Biochemist: This site on the group 2 truncated hemoglobin GlbO mixes arginines and glutamates with greasy side chains, so an antibody Fv must cover nonpolar surface without stranding charges.

The target is: MSQMSVEELYEHLGEDQLQRLIAAFYSRVKSDDILRPMYPADDFSGAEYRLKEFLVYRLGGPQRYLEERGHPALRMRHAPFAIDQSARDRWIELMNQAMLEVDLPTEAAEILKSFFDQMATFLINRAG

The starting Fv is: VH: EVQLVQSGAEVKKPGASVKVSCKASGYTFTIYFMHWVRQAPGQGLEWIGGIYPGVGKTFYRRKFQGRVTMTADTSTSTVYMELSSLRSEDTAVYYCARGDSFTEFNMYYWGQGTLVTVSS VL: DVQVTQSPSSLSASVGDRVTITCRSSQSIDNGYLFNFFSWYLHKPGKAPQLLIYEVSKRASGVPDRFSGSGSGTDFTLTISSLQPEDFATYYCQQFDYDVGTFGQGTKVEIK

In silico complex, binder last:
């Protein structure tokens, strides 16, 4: 049996599970001393919505993100924020904690962990 | 393995239109941006535009705005580029190319090219 | 749209030579970050273009380490440290400005 691809995960997890994951992640970001300052003070829920919609698109779900925002252009959209190795590592730590909280199926969690690891590393824009 | 297979060569007269196809396989067609690039004889590479196949959202270089139309058919995993009001300067090899996972701008995978000749 | 000027338009070199090609962008997108959307492609007649370098200095998969990219601000450079027979080709830089891509006009590298 072939291993499930990242683009098939939406079909297995569904919208509600992904929303719960992202909500759990952002509840941790709100009190994190490294990550909280990197998010807009008056649009935190907007950041949460945008990450959820990007993930939904990338995992094979509805493409509302592309309809609303055009090119993902993740590097450019994150350029104003100082993302170094420590910020990347904390992001991964909090996301891993969120995945444990929402009790994702083991296979899906492993695929997502690899995907998030690659994405967070890709977004580093400051030398440590 | 990602593959992009383009339709065969075309000969057209000035003023006509041409529609080149690019059939994709080996990946999730609807997620990745598809670029179109051309090269006229003796000239360099020229980016034309591209499309997100799942939603049909397009981006065109200003020079081609009004003459180019890109569409996609998700049931056949095929992107089309139509160029209208052809002139001899539109004689070129036309390539499709797929964008990357996190930045859509890296063209890792290319079609074999389609020669379009515009002559009287 | 961003304008990209590439130089030289052609050069002659021997196997083993160090080759340097430059591009200048009409707009800077380097604001102190480790990346921008500046790429280098190799193109041989009868073949599709090949991505060599992306994000200024990152080698694409399978590209030999004799190819390196550098630059910042508006000035970018591709270097081939020791030219090999398979490296005789035309090289193009490219930059995206969020919506559209712009290729430089190309540099033909010919055998001396």
């Amino acid at each position: 049996m072939s291993q499930m691809s990242v683009e098939e995960l939406y079909e297995h997890l569904g919208e509600d599970q992904l929303q719960r994951l992202i909500a759990a992640f952002y509840s941790r970001v709100k009190s994190d001393d490294i990550l909280r300052p990197m998010y807009p003070a008056d649009d935190f829920s907007g950041a949460e919505y945008r990450l959820k919609e990007f993930l939904v698109y990338r995992l094979g779900g509805p493409q509302r993100y592309l309809e609303e925002r055009g090119h993902p252009a993740l590097r450019m959209r994150h350029a104003p924020f100082a993302i170094d190795q420590s910020a990347r590592d904390r992001w991964i730590e909090l996301m891993n904690q969120a995945m444990l909280e929402v009790d994702l199926p083991t296979e899906a969690a492993e695929i997502l962990k690899s995907f998030f690891d690659q994405m967070a590393t890709f977004l580093i824009n400051r030398a440590g | 393995e990602v593959q992009l297979v383009q339709s065969g060569a075309e000969v057209k007269k000035p003023g006509a239109s041409v529609k080149v196809s690019c059939k994709a396989s080996g990946y999730t067609f609807t997620i990745y941006f598809m670029h179109w690039v051309r090269q006229a004889p003796g000239q360099g590479l020229e980016w034309i535009g591209g499309i997100y196949p799942g939603v049909g959202k397009t981006f065109y270089r200003r020079k081609f705005q009004g003459r180019v139309t890109m569409t996609a058919d998700t049931s056949t995993s095929t992107v089309y580029m139509e160029l209208s009001s052809l002139r001899s300067e539109d004689t070129a090899v036309y390539y499709c190319a797929r964008g990357d996972s996190f930045t859509e701008f890296n063209m890792y995978y290319w079609g074999q090219g389609t020669l379009v000749t515009v002559s009287s | 749209d961003v304008q990209v000027t590439q130089s030289p338009s052609s050069l002659s070199a021997s196997v083993g030579d160090r080759v340097t090609i430059t591009c200048r962008s009409s707009q800077s997108i380097d604001n102190g970050y480790l990346f921008n959307f500046f790429s280098w492609y190799l193109h041989k007649p009868g073949k599709a273009p090949q991505l060599l370098i992306y994000e200024v200095s990152k080698r694409a998969s399978g590209v030999p380490d004799r190819f390196s990219g550098s630059g910042s601000g508006t000035d970018f450079t591709l270097t081939i440290s020791s030219l090999q027979p398979e490296d005789f080709a035309t090289y193009y830089c490219q930059q995206f400005d969020y919506d559209v891509g712009t290729f430089g006009q190309g540099t033909k590298v010919e055998i001396k």

Structural biologist: Every structure and outcome here is computed rather than measured. HC and LC mark the binder's heavy and light chains, unmarked residues are the target's, and numbering is sequential along each chain.

Biochemist: Assume HC Y to D at position 52, HC F to N at 102 and LC Y to K at 33. Is binding predicted to drop?

Structural biologist: Yes, steeply. HC Y52 lies against L66, H71 and P72, HC F102 against F115, Q118, M119 and F122, and LC Y33 against A79 and R126. The variant has no reliable pose, but trading these rings for polar groups probably sacrifices nonpolar packing.

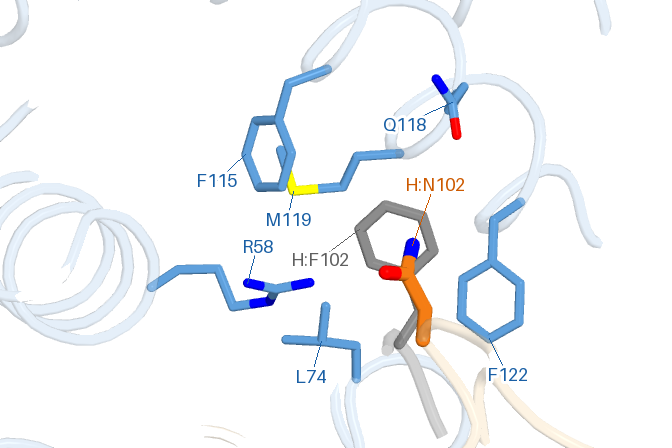
HC F to N at 102, overlaid on the earlier pose near F115, M119 and F122, with the old side chain gray, the new orange and target residues blue. Each close-up shows one of several predicted models, with close polar atoms joined by dashes; a bond that most other predictions lack is treated as absent in the text.

Biochemist: Is binding better after HC K to V at 57, HC E to Q at 104 and LC Y to N at 98, or not?

Structural biologist: It's predicted to be worse. Originally HC K57 and HC E104 hydrogen-bond to the backbone of L66 and A73 respectively, and LC Y98 touches M76. The new contacts are uncertain, though valine's side chain cannot replace lysine's bond.

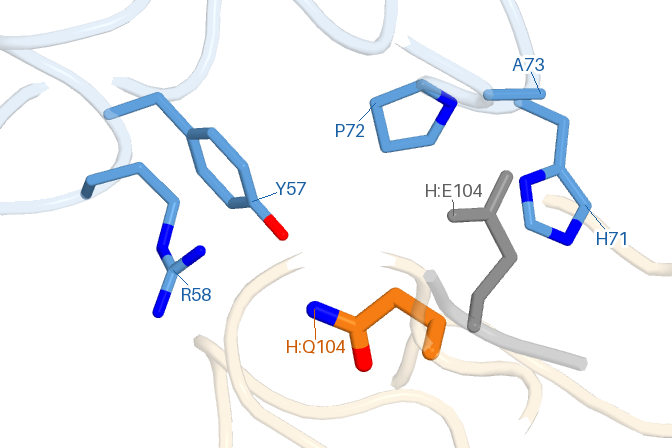
HC E to Q at 104, near H71, P72 and A73.

Biochemist: Is HC I to H at 31 with HC F to T at 33 worth pursuing?

Structural biologist: No, modelled binding is far worse. HC I31 nestles among E7, Y57 and R58, while HC F33 leans on H71. More polar replacements may fit poorly, but no dependable pose shows how.

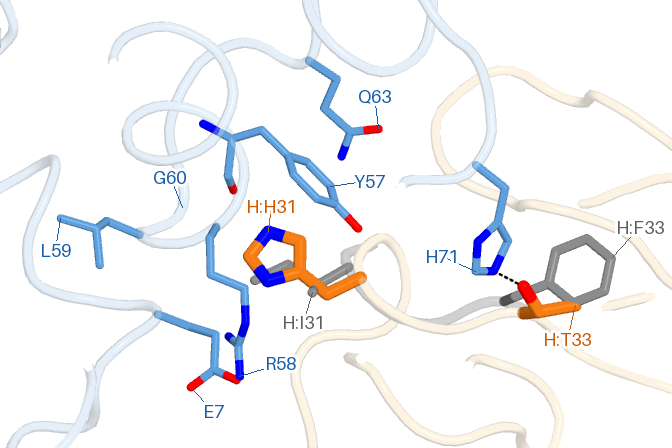
HC I to H at 31 and F to T at 33, near Y57, R58 and H71.

Biochemist: Tell me whether HC F to A at 33 with HC S to R at 101 affects binding.

Structural biologist: It seems to: predicted binding weakens. The geometry is unresolved, but alanine removes the ring against H71, and arginine may repel R58, to which the serine hydrogen-bonds.

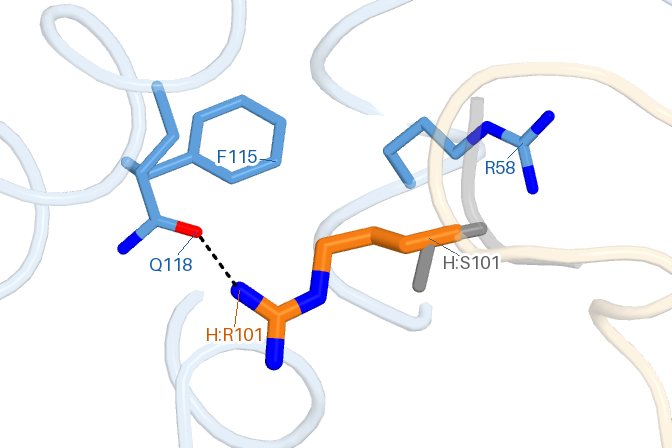
HC S to R at 101, near R58, F115 and Q118.

Biochemist: Suppose HC takes Y to I at 52, E to T at 104 and F to N at 105. Is binding expected to fall?

Structural biologist: Yes, sharply. All three original side chains touch H71, and the tyrosine also hydrogen-bonds to it. Dismantling that enclosure is a plausible cause, although the variant can't be placed with confidence.

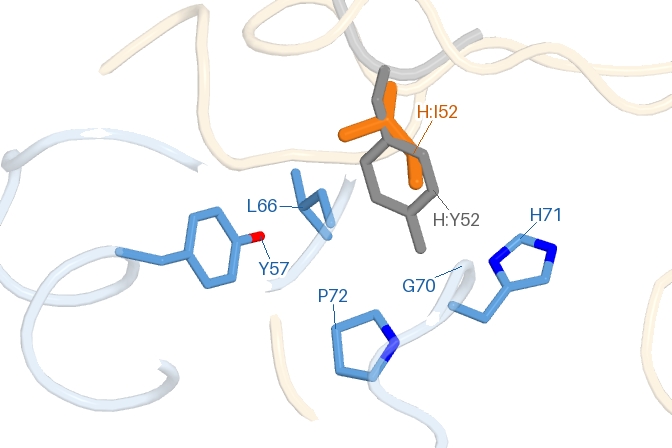
HC Y to I at 52, overlaid on the earlier pose near L66, H71 and P72.

Biochemist: Is binding better after HC K to R at 57 and HC E to M at 104?

Structural biologist: Far better, by prediction, and this becomes the best design so far. HC R57 keeps the bond to L66's backbone and adds one to E68's, which suits arginine's multiple hydrogen-bond donors. HC M104 gives up H71 and A73 and only grazes Y57, while HC S101 gains a backbone hydrogen bond to R58. Neither swap can take sole credit.

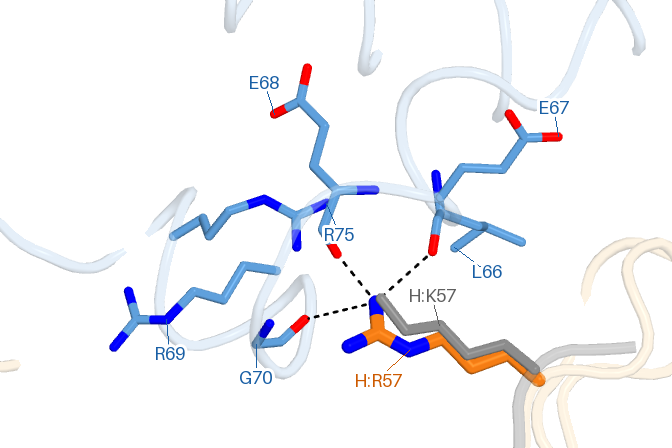
HC K to R at 57, near L66, E67 and E68.

Biochemist: On that design, is HC R to V at 57 with HC S to E at 101 worth pursuing?

Structural biologist: No, it's predicted to bind much worse. Valine cannot make arginine's bonds to L66 and E68. Without a trustworthy pose, I can't say how the glutamate meets R58.

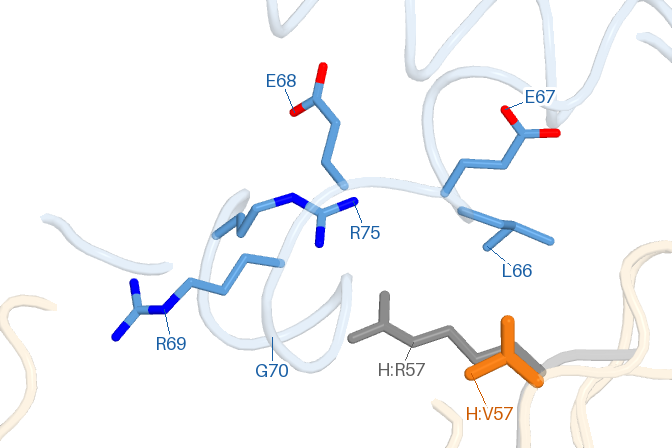
HC R to V at 57, overlaid on the earlier pose near L66 and E68.

Biochemist: Tell me whether HC I to S at 31 with LC Y to N at 98 matters.

Structural biologist: Apparently so: computed binding weakens greatly. HC S31 still touches E7 but loses Y57 and R58, including the backbone hydrogen bond to Y57. LC N98 only brushes L74, where the tyrosine rests. Both smaller side chains probably leave gaps.

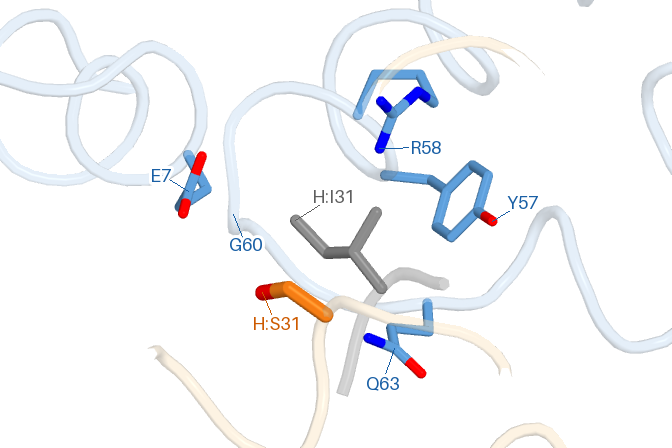
HC I to S at 31, near E7, Y57 and R58.

Biochemist: Assume HC I to D at 31 and HC S to F at 101. Does predicted binding drop?

Structural biologist: Yes, a long way, and no clear pose emerges. Aspartate may be unwelcome beside E7, where isoleucine packs, and phenylalanine may crowd the serine's spot by R58.

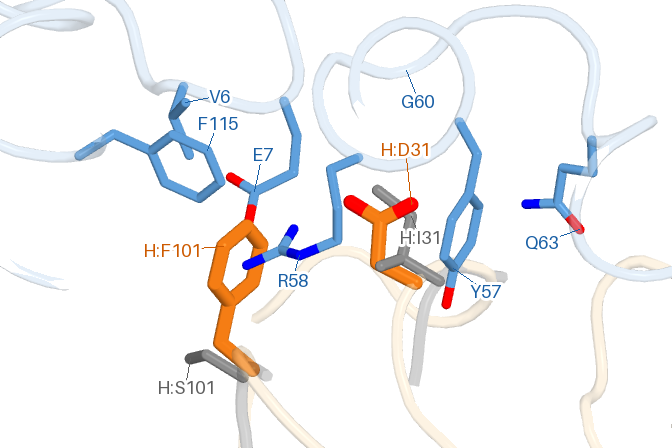
HC I to D at 31 and S to F at 101, overlaid on the earlier pose near E7 and R58.

Biochemist: Does binding improve with HC M to E at 104, LC N to D at 31 and LC D to E at 99?

Structural biologist: No, it's predicted to worsen. HC E104 recovers H71 and the bond to A73's backbone, but HC R57 loses its bond to E68. LC position 31 has no stable contact either way, and LC position 99 stays marginal near H71, so the cause is unclear.

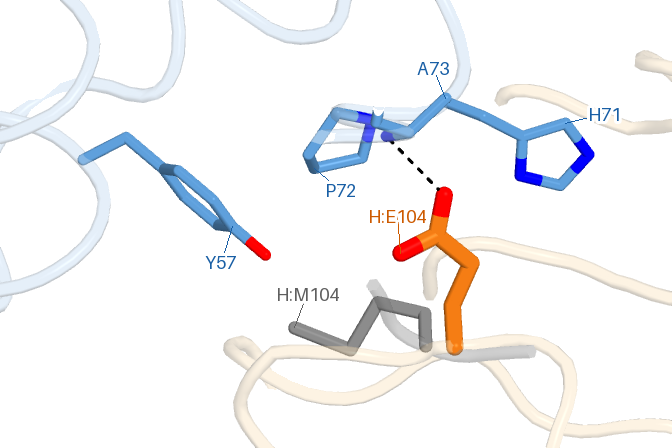
HC M to E at 104, near Y57, H71 and A73.

Biochemist: Is HC F to I at 102 with HC T to M at 103 worth following up?

Structural biologist: No, expected binding is far worse. HC F102 covers the patch around F115, M119 and F122, with HC T103 also on F122. The new arrangement is uncertain, but both replacements are nonpolar, suggesting that shape matters as well as greasiness.

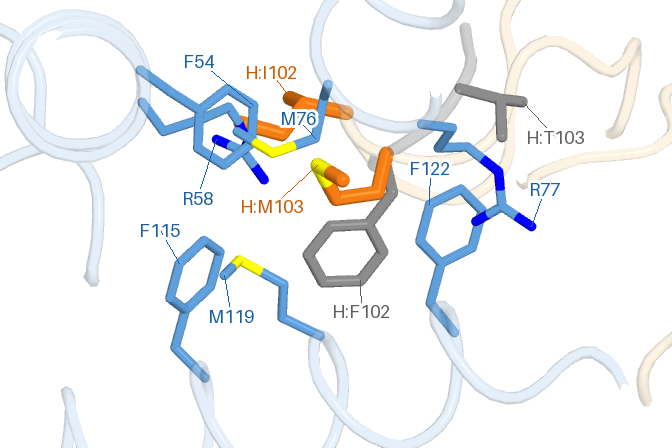
HC F to I at 102 and T to M at 103, overlaid on the earlier pose near F115, M119 and F122.

Biochemist: Tell me whether HC S to E at 101 with LC D to N at 99 changes binding.

Structural biologist: It seems to: predicted binding falls heavily. HC E101 keeps the backbone bond to R58 and adds a salt bridge, while LC N99 stays peripheral, skimming H71 and L74. HC R57 loses its E68 bond, but the contacts hardly explain so large a fall.

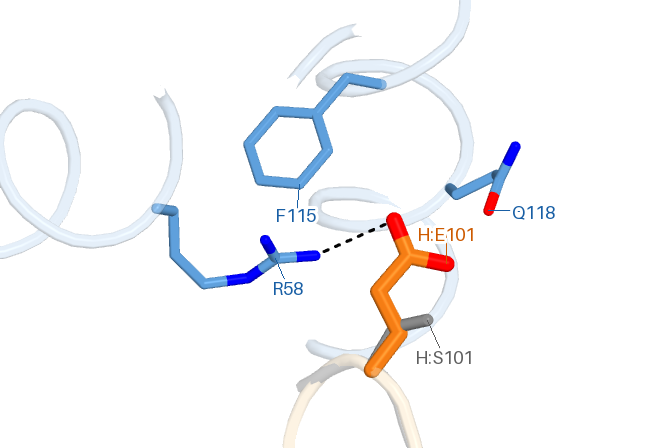
HC S to E at 101, near R58 and Q118.

Biochemist: Suppose a round combines HC S to E at 101, HC M to E at 104 and LC V to Q at 100. Is binding predicted to drop?

Structural biologist: No, it's predicted to rise, and all three swaps carry forward. HC E101 forms a salt bridge with R58, and HC E104 regains H71 and the A73 bond. LC Q100, like the valine, makes no lasting contact, but LC Y98 gains a bond to R69's backbone. HC R57 again loses E68, so that bond looks dispensable. Each glutamate also appears in a losing round, so their value probably depends on the accompanying swaps.

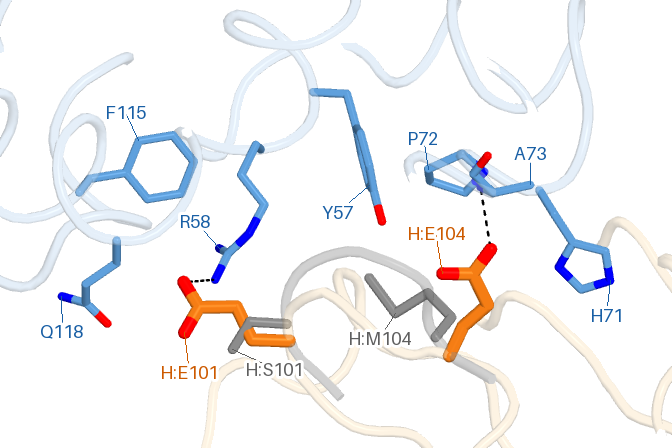
HC S to E at 101 and M to E at 104, near R58, H71 and A73.

Biochemist: Is binding better after HC T to R at 28 and HC F to N at 105, or not?

Structural biologist: It's modelled as far worse. Where threonine simply touches E7, HC R28 adds bonds to the backbone of E7 and G60 and a salt bridge with E11. But the pose shifts, and HC N105, HC F33 and HC Y52 all come away from H71, which probably outweighs those gains.

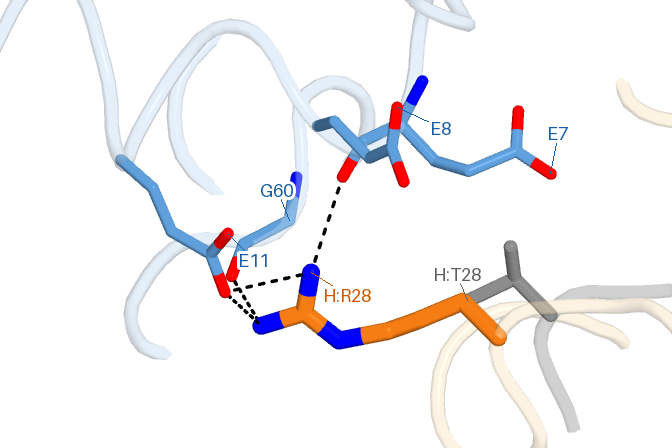
HC T to R at 28, near E7, E11 and G60.

Biochemist: Is HC F to T at 59 with HC T to Y at 103 worth pursuing?

Structural biologist: No, predicted binding is worse. HC Y103 keeps F122 and adds R75, but HC T59 scarcely reaches H71, where the phenylalanine sits. LC Y98 also loses its bonds to the backbone of R69 and H71, suggesting a looser hold on that loop.

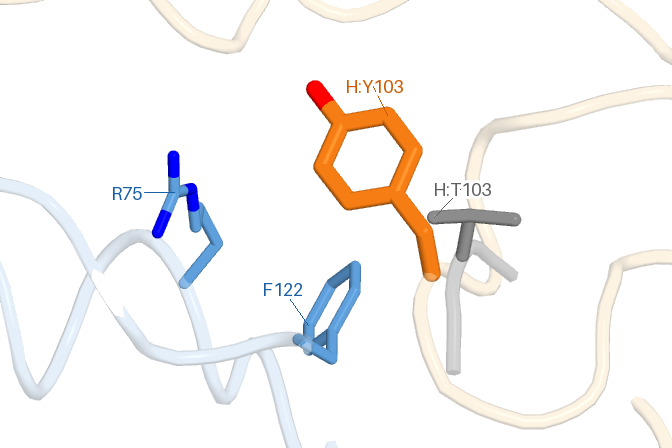
HC T to Y at 103, near R75 and F122.

Biochemist: Tell me whether HC I to K at 31 with HC R to F at 57 affects binding.

Structural biologist: It appears to: computed binding is much weaker. No pose is convincing, but lysine would bring positive charge to isoleucine's place beside R58, and phenylalanine cannot supply arginine's bonds to the backbone of L66 and E67.

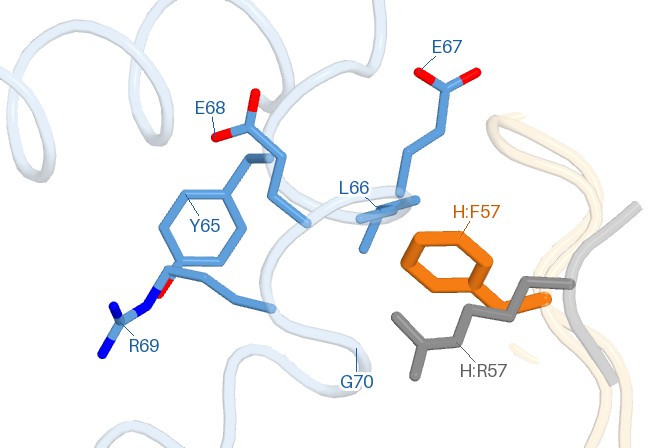
HC R to F at 57, overlaid on the earlier pose near L66, E67 and G70.

Biochemist: Assume LC L to N at 34 and LC F to L at 38. Is binding expected to drop?

Structural biologist: No, it's expected to rise, and both swaps stay. Neither position touches the target consistently, before or after. Nearby, LC Y33 gains contact with P80 and LC F35 with M76, so the loop may settle differently, though the swaps' contributions can't be separated.

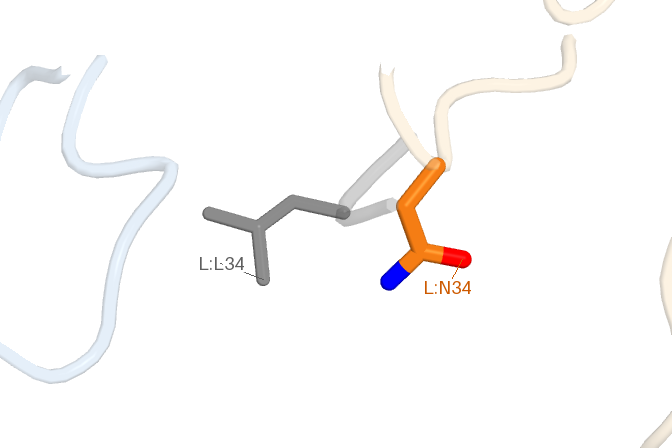
LC L to N at 34, with the old binder overlaid on the new pose and no target residue close enough to draw.

Biochemist: Which design is best overall?

Structural biologist: That one, with a confidently modelled interface and far better predicted binding than the start. It carries HC K to R at 57 and S to E at 101, plus LC L to N at 34, F to L at 38 and V to Q at 100. HC position 104 is back to glutamate.

Its sequence is: VH: EVQLVQSGAEVKKPGASVKVSCKASGYTFTIYFMHWVRQAPGQGLEWIGGIYPGVGRTFYRRKFQGRVTMTADTSTSTVYMELSSLRSEDTAVYYCARGDEFTEFNMYYWGQGTLVTVSS VL: DVQVTQSPSSLSASVGDRVTITCRSSQSIDNGYNFNFLSWYLHKPGKAPQLLIYEVSKRASGVPDRFSGSGSGTDFTLTISSLQPEDFATYYCQQFDYDQGTFGQGTKVEIK

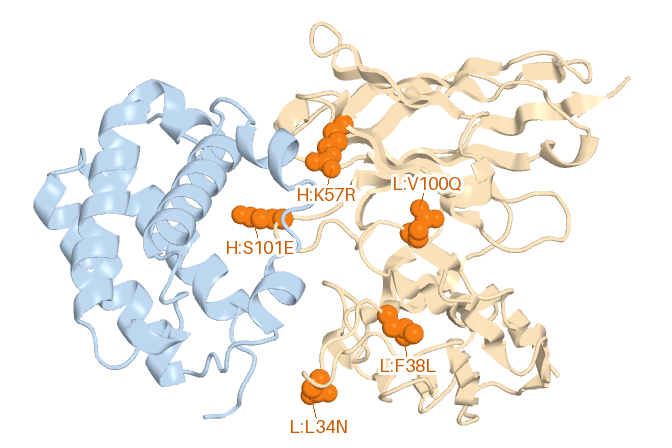
The final complex, with the target pale blue, the binder pale orange and side chains that differ from the start as orange spheres.

Biochemist: So what does this target want from a binder?

Structural biologist: The predictions favor aromatic rings around H71, from HC F33, HC Y52, HC F59, HC F105 and LC Y98. They also favor HC F102 on the nonpolar patch at F115, M119 and F122, a branched hydrophobe like HC I31 against Y57, and LC rings along M76, A79 and P80. The preferred polar partners are HC R57 donating hydrogen bonds to the backbone around L66 and, in this combination, HC E101 pairing with R58 and HC E104 bonding to A73.

Because the swaps come in groups, single-position lessons remain inferences. Still, the predictions argue against shrinking those rings, making HC position 31 polar, removing the donors at HC position 57, or buying a salt bridge at the cost of the packing around H71.